# Mutations in an antibody Fv against a DUF1488 domain-containing protein

The target was a DUF1488 domain-containing protein from Hyphomicrobiales, with the sequence: MSLSFPNRSRSYDASTNRIRFIGHDGMFEVPFLVDADVFPGASTEAAYLAAFDAGRDVIQRAAAKAYGYTRRRLYILTASDFR

The starting Fv, numbered sequentially along each chain, with HC (heavy) and LC (light) marking its residues, was: VH: EVQLVESGGGLVQPGGSLRLSCAASGFTFSGAVMNWVRQAPGKGLEWVGEIDTKRKDYTTHYAESVKGRFTISRDDSKNSLYLQMNSLKTEDTAVYYCARLRLAFSSSGTSSLTFDPWGQGTTVTVSS VL: DIVMTQTPLSLSVTPGQPASISCKSSQSDVGGVLRSNLNWVLQKPGQSPQRLIYEASKRASGVPDRFSGSGSGTDFTLKISRVEAEDVGVYYCMQLASLPTFGQGTKLEIK

Predicted starting complex, target first:
Amino acid sequence: MSLSFPNRSRSYDASTNRIRFIGHDGMFEVPFLVDADVFPGASTEAAYLAAFDAGRDVIQRAAAKAYGYTRRRLYILTASDFR
Amino acid sequence: EVQLVESGGGLVQPGGSLRLSCAASGFTFSGAVMNWVRQAPGKGLEWVGEIDTKRKDYTTHYAESVKGRFTISRDDSKNSLYLQMNSLKTEDTAVYYCARLRLAFSSSGTSSLTFDPWGQGTTVTVSS
Amino acid sequence: DIVMTQTPLSLSVTPGQPASISCKSSQSDVGGVLRSNLNWVLQKPGQSPQRLIYEASKRASGVPDRFSGSGSGTDFTLKISRVEAEDVGVYYCMQLASLPTFGQGTKLEIK
């Protein structure tokens, strides 16, 4: 498994209520989304991004797990991905 | 405001059928793993089943006590969760709650899950 | 399935006194996955269940600090340092490490 997360950028999309972040499989970028509603107590963009930043290691492990089990055109993480 | 509201409870005879609904608001329903939990009169909480998201092909799991008789479904366009109950027995008499599976989230480097929120419940009575 | 066993099933407590509730799992906690997903839920009379403790020891928002959770391995404990009248209800432990299961519940009453 060669997925890594050297690009630490992330952004919030209010229209879908998701945070976008980027993994790398070798030279290839792999876009990920996480549903912002998974984060407790947050209701603003700033709060969602703060929660993402605080939980980055857990989120990246869930993303790598999702990537390793199923080929997808789009990876959207929900609560089930953290089980 | 995040809210879950159950409906569709009522009185039904043994062997009958009933469909419960759970209306969701205040969150992205299509991204949520949803659960049904029930409570018989004077008894404790019992998990009934779960349904995952479209990305997980709406995979369901059920408690053994209801397997083959109950079917969980969802309509993401209506923000609604359903429980179809067939071949009802008197022991299915209970208050039925819906609940969202959510990441409680911990800075300890491990993931942590909880049910948040719970609905208000709808009462099913199975009696002759 | 992971079976959760609560003791006692009923408690009657004088206000201001402590209370302690035990929850034991039928399966060992491999890698801390059970502890990470061990919840306590309170159901007050006539109400829906509400979150109390998550991750075995962390209080949900709005829960007073007189409530504390602890435990590891198969043994988990909920403690109330000083019981108050509003604490009456039924307490359930619940695990979400696999398909959800609940303890039988512990009914807390005031003497």

All structures and changes in binding were predicted by computation, and none was measured in the laboratory.

## HC D52H

The predicted affinity of the HC D52H mutant came out behind that of the starting design, which served as the baseline. HC D52, in CDR-H2, had formed a hydrogen bond with target S80. With histidine, the complex could not be modelled reliably. The bulkier ring may have been unable to reproduce the bond made by the short carboxylate.

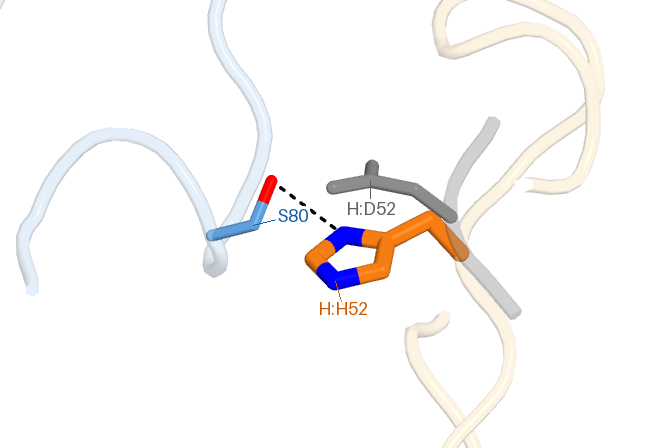
HC D52H beside target S80, with the old side chain in gray, the new one in orange and the target in blue. In every panel, a dashed line is a polar contact in that particular model; the text counts only contacts that most of the models share.

## HC K56E

In predicted binding, HC K56E underperformed the baseline. This CDR-H2 lysine had made a hydrogen bond to target S80 and a salt bridge with target D81. The mutant had no dependable placement on the target, but reversing the charge plausibly turned that attraction into repulsion.

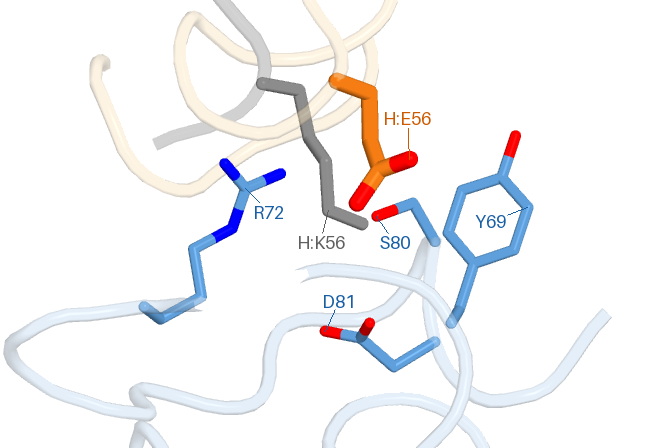
HC K56E with target Y69, R72, S80 and D81.

## HC E50W and HC L103Y

Modelling suggested that HC E50W and HC L103Y together loosened binding. In CDR-H2, HC E50 had formed a salt bridge with target R83, while in CDR-H3, HC L103 had rested against target V38 and F82. The pair removed a complementary charge and added aromatic bulk at both sites. The resulting binding mode was uncertain, and the loss could not be divided between the mutations.

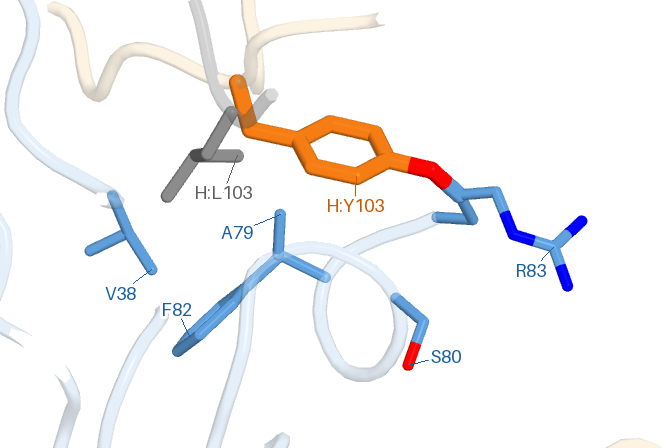
HC L103Y in the double mutant, with target V38, A79, S80, F82 and R83.

## HC F105N

When introduced into CDR-H3, HC F105N had little effect on predicted binding. The phenylalanine had lain against target P40, A54, G55 and V58. Asparagine only grazed P40, which also gained a contact with HC R102. Since the ring could be lost so cheaply, it had probably contributed little in that location.

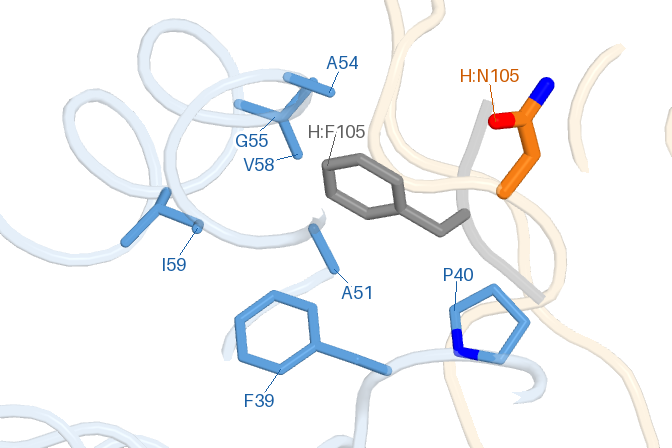
HC F105N with nearby target residues, including P40, A54, G55 and V58.

## HC L113D

Set against the baseline, HC L113D fell behind in computed affinity. The CDR-H3 leucine had packed against target A79 and R83, and no trustworthy arrangement emerged for the mutant. Although aspartate could in principle pair with arginine, the result suggested that this site called for nonpolar bulk.

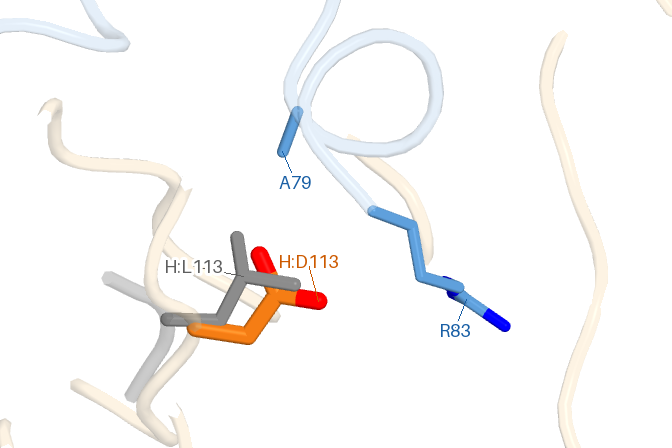
HC L113D laid onto the baseline's pose, with target A79 and R83.

## HC L103Y

On its own, HC L103Y was predicted to underperform the baseline. Leucine had fitted against target V38 and F82, whereas the tyrosine mutant could not be positioned with confidence. A larger, rigid ring with a polar hydroxyl probably suited this hydrophobic patch poorly. This mutation was therefore enough to cause a loss, and the separate effect of HC E50W remained unknown.

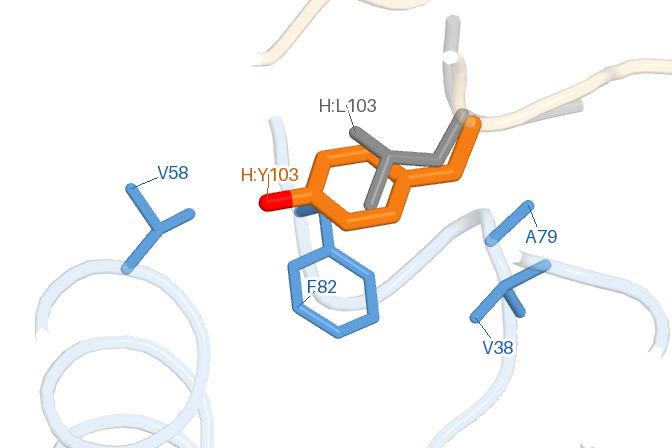
HC L103Y with target V38, V58, A79 and F82.

## HC F105I

The modelled complex suggested that HC F105I tightened binding greatly, and this mutant became the baseline. Isoleucine exchanged the ring's contacts with target P40, A54, G55 and V58 for the hydrophobic group of V38, F39, I59 and F82. Its backbone also formed a hydrogen bond with that of target V38. The compact, branched side chain apparently settled where phenylalanine could not.

The surrounding loop adjusted: HC L103 reached target A79, HC A104 met target P40, and HC S111 met target V58. These gains seemed to outweigh the loss of HC R102's hydrogen bonds to the target backbone at D37 and F39, and of HC T53's contact with target T78.

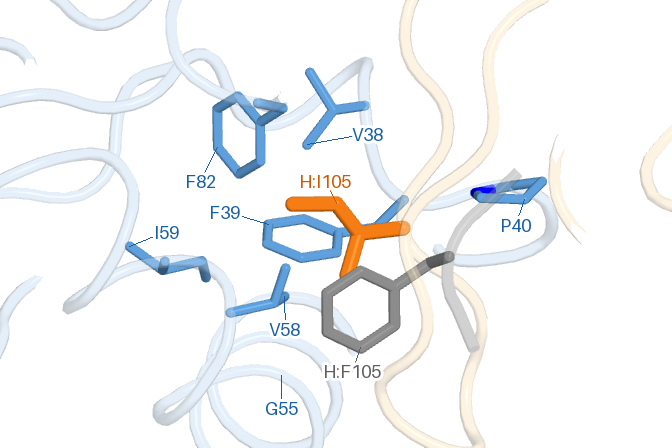
HC F105I with target V38, F39, P40, G55, V58, I59 and F82.

## HC L113A

When introduced into the new baseline, HC L113A severely impaired predicted binding. Alanine kept no stable contact where leucine had met target A79 and R83, and the Fv shifted. HC D52 lost its hydrogen bond to target S80, HC L101 left target A79, and HC L103 moved from target V38 to S80 and R83. A new hydrogen bond from HC D57 to target Y69 did not compensate. As with aspartate, the likely cause was the loss of a nonpolar support.

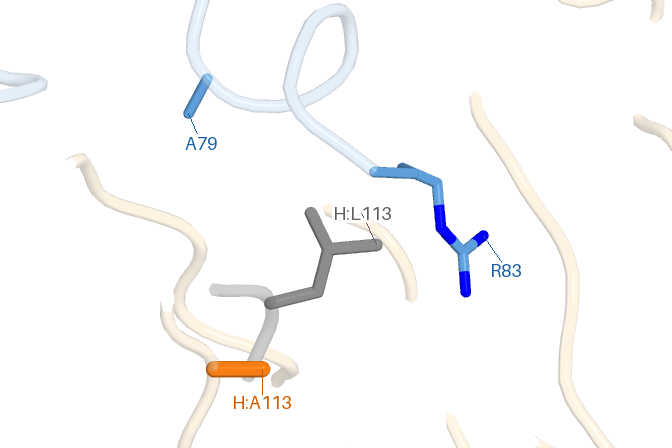
HC L113A with target A79 and R83.

## HC R55L

The predicted affinity of HC R55L came out ahead, and the mutation was carried forward with HC F105I. In the baseline, this CDR-H2 arginine had formed a salt bridge with target D81 but had also pressed against target R72, another positive residue. Leucine packed against target I76 and made a backbone hydrogen bond to R72. New hydrogen bonds also joined HC K56 to target T78 and HC T59 to target Y69. Relief of like-charge crowding may have been worth more than the salt bridge.

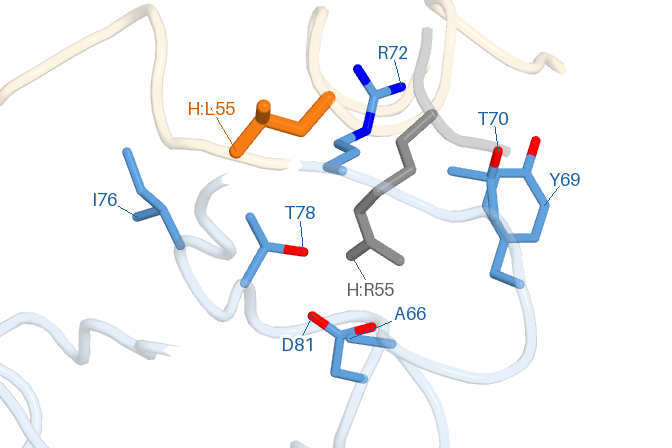
HC R55L with nearby target residues, including Y69, R72, I76, T78 and D81.

## HC K56H

In computed binding, HC K56H roughly matched the baseline and was not retained. Histidine preserved lysine's packing and backbone hydrogen bond with target Y69. It lost the hydrogen bond to target T78 and replaced the salt bridge to target D81 with a hydrogen bond. Taken with the glutamate result, this suggested that a donor facing D81 could suffice without a full positive charge.

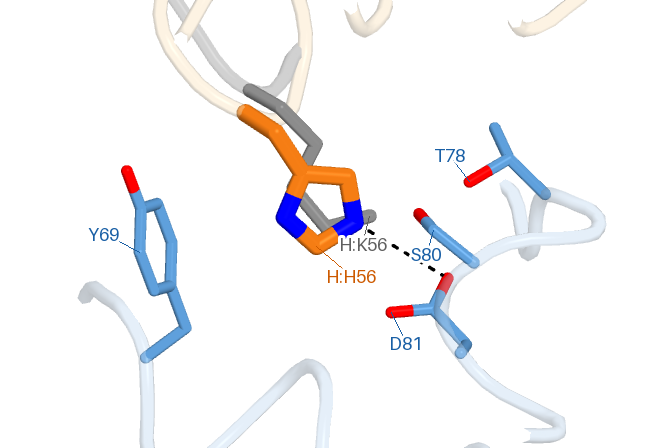
HC K56H with target Y69, T78, S80 and D81.

## HC L55S and HC L103V

Modelling indicated that HC L55S with HC L103V left binding about the same, so the baseline stood. Serine kept the backbone hydrogen bond to target R72 but not the contact with target I76, and HC T59 lost its bond to target Y69. Valine touched target V38, A79 and F82, as leucine had. Both smaller residues appeared tolerable, although opposing effects could not be excluded.

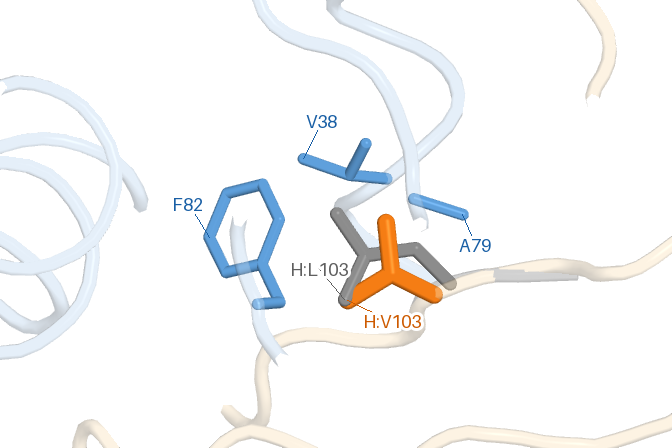
HC L103V in the double mutant, with target V38, A79 and F82.

## HC I105N

Introducing HC I105N sharply weakened predicted binding. Asparagine merely brushed target P40, giving up isoleucine's backbone hydrogen bond with V38 and its packing against V38, F39, I59 and F82. The Fv moved, bringing HC T28 to target N17 and HC V33 to target A79, while CDR-H2 lost contacts with target Y69, R72 and T78. Asparagine had been neutral as a replacement for phenylalanine, presumably because that design had no such hydrophobic anchor to lose.

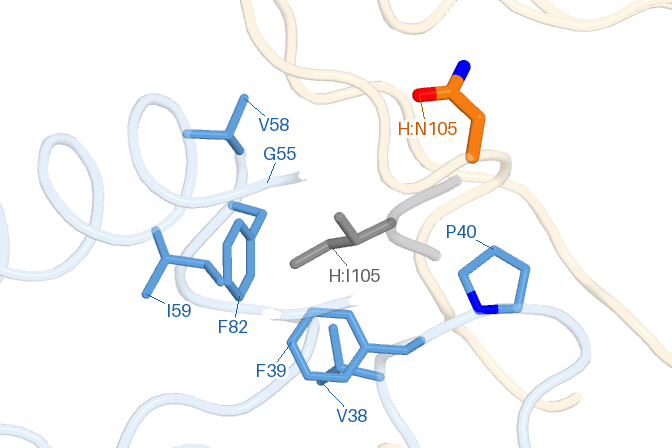
HC I105N with target V38, F39, P40, G55, V58, I59 and F82.

## HC G31R and HC L55S

The mutant combining HC G31R and HC L55S came out ahead in predicted affinity and became the baseline. In CDR-H1, glycine had scarcely reached target T78. Arginine extended to a different patch, forming a salt bridge with target D35 and a hydrogen bond to the backbone of target T16, and lying against target R18 despite their like charges.

Serine kept leucine's contacts with target R72 and I76. HC D52 gained a hydrogen bond to target T78, while HC K56 traded its own bond there for packing. Target Y69 lost its packing with HC K56 and its bond to HC T59. The arginine's new contacts offered a plausible explanation for the gain, but neither mutation was tested alone.

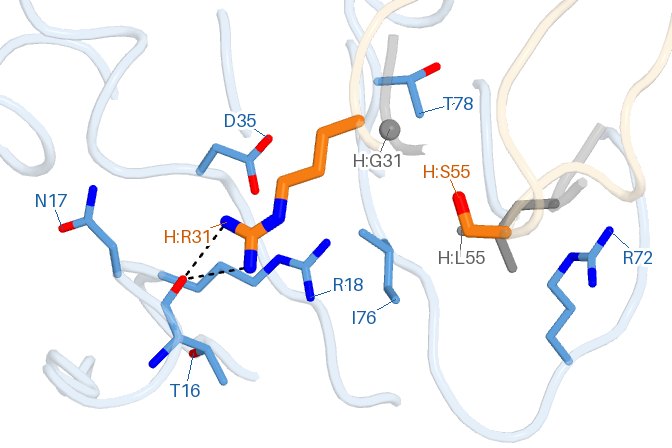
HC G31R and HC L55S with target T16, N17, R18, D35, R72, I76 and T78.

## HC S107G

HC S107G stood about level with the baseline in predicted binding and was not kept. Serine and glycine alike made only glancing contact with target A54, so the hydroxyl at this CDR-H3 position seemed dispensable.

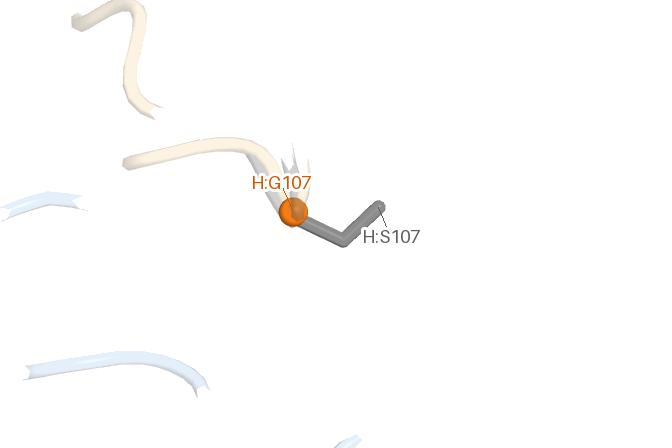
HC S107G, with no target residue close enough to be drawn.

## HC S55D

The modelled complex suggested that HC S55D did not appreciably change binding, and serine stayed. Aspartate retained the backbone hydrogen bond to target R72 and the contact with target I76, but formed no salt bridge. HC K56 exchanged its packing against target T78 for a hydrogen bond to the I76 backbone. Bonding through the main chain may explain why such different side chains were accepted here.

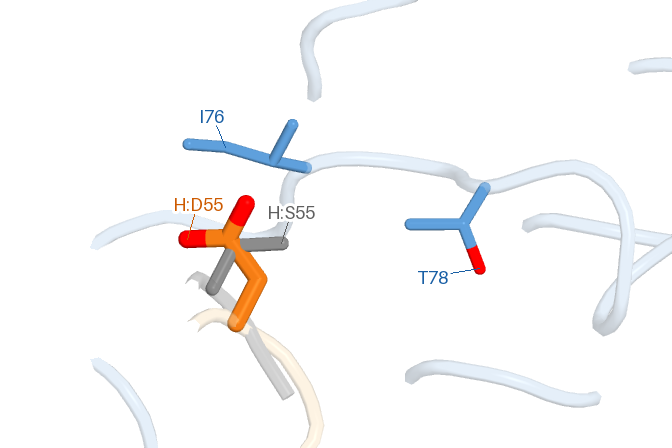
HC S55D with target I76 and T78.

## LC A97G

When introduced into CDR-L3, LC A97G had essentially no effect on predicted binding and was not adopted. Both residues only skimmed target R83, consistent with a position at the edge of the interface. A hydrogen bond between HC K56 and target T78 reappeared without evident benefit.

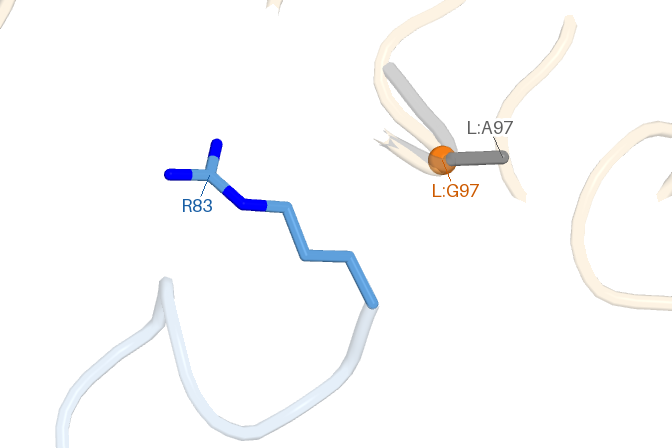
LC A97G with target R83.

## HC I105V

The computed affinity of HC I105V came out about even with the baseline, which kept isoleucine. Valine preserved the backbone hydrogen bond with target V38 and the packing against V38 and F39, but no longer reached target V58, I59 or F82. A β-branched, nonpolar residue seated at V38 and F39 thus appeared to matter more than the additional reach.

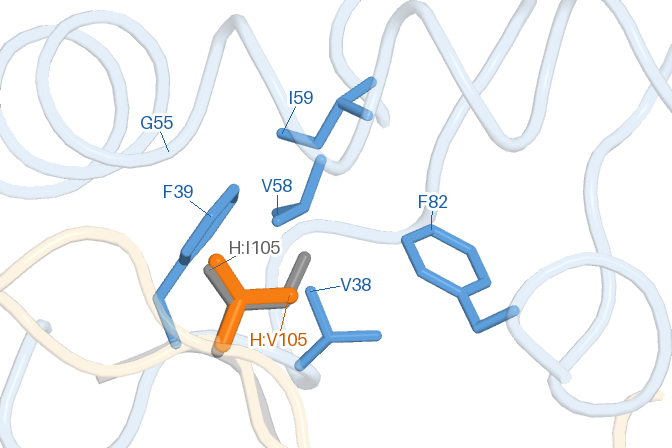
HC I105V with target V38, F39, G55, V58, I59 and F82.

## The design with HC G31R, HC R55S and HC F105I

The best design overall carried these three mutations. Its interface was modelled with confidence, and it was predicted to bind far better than the starting Fv.

Its sequence was: VH: EVQLVESGGGLVQPGGSLRLSCAASGFTFSRAVMNWVRQAPGKGLEWVGEIDTKSKDYTTHYAESVKGRFTISRDDSKNSLYLQMNSLKTEDTAVYYCARLRLAISSSGTSSLTFDPWGQGTTVTVSS VL: DIVMTQTPLSLSVTPGQPASISCKSSQSDVGGVLRSNLNWVLQKPGQSPQRLIYEASKRASGVPDRFSGSGSGTDFTLKISRVEAEDVGVYYCMQLASLPTFGQGTKLEIK

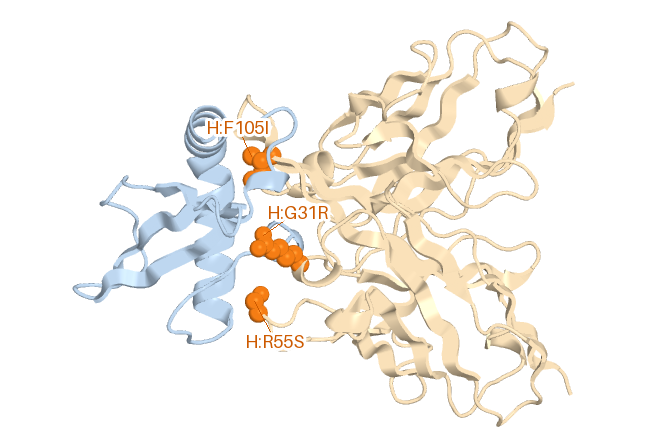
The whole final complex, with the target in pale blue, the Fv in pale orange and side chains that differ from the start as orange spheres.

The predictions favored an aliphatic CDR-H3 against the target's hydrophobic surface. HC position 105 was best served by isoleucine or valine, seated against target V38 and F39 with a backbone hydrogen bond. HC position 103 suited leucine beside target V38, A79 and F82, with valine tolerated in a double mutant. HC position 113 called for the bulk of leucine against target A79 and R83.

Around this core, the predictions favored complementary polar groups: aspartate at HC position 52 for target T78 and S80, and lysine or histidine at HC position 56 for target D81. The best design also paired HC E50 with target R83, HC D57 with target R72 and HC R31 with target D35, although their separate contributions were not established. HC position 55 accepted leucine, serine or aspartate.

The residues to avoid, according to the predictions, were phenylalanine or asparagine at HC 105, tyrosine at HC 103, alanine or aspartate at HC 113, histidine at HC 52, glutamate at HC 56 facing target D81, and arginine at HC 55 beside target R72.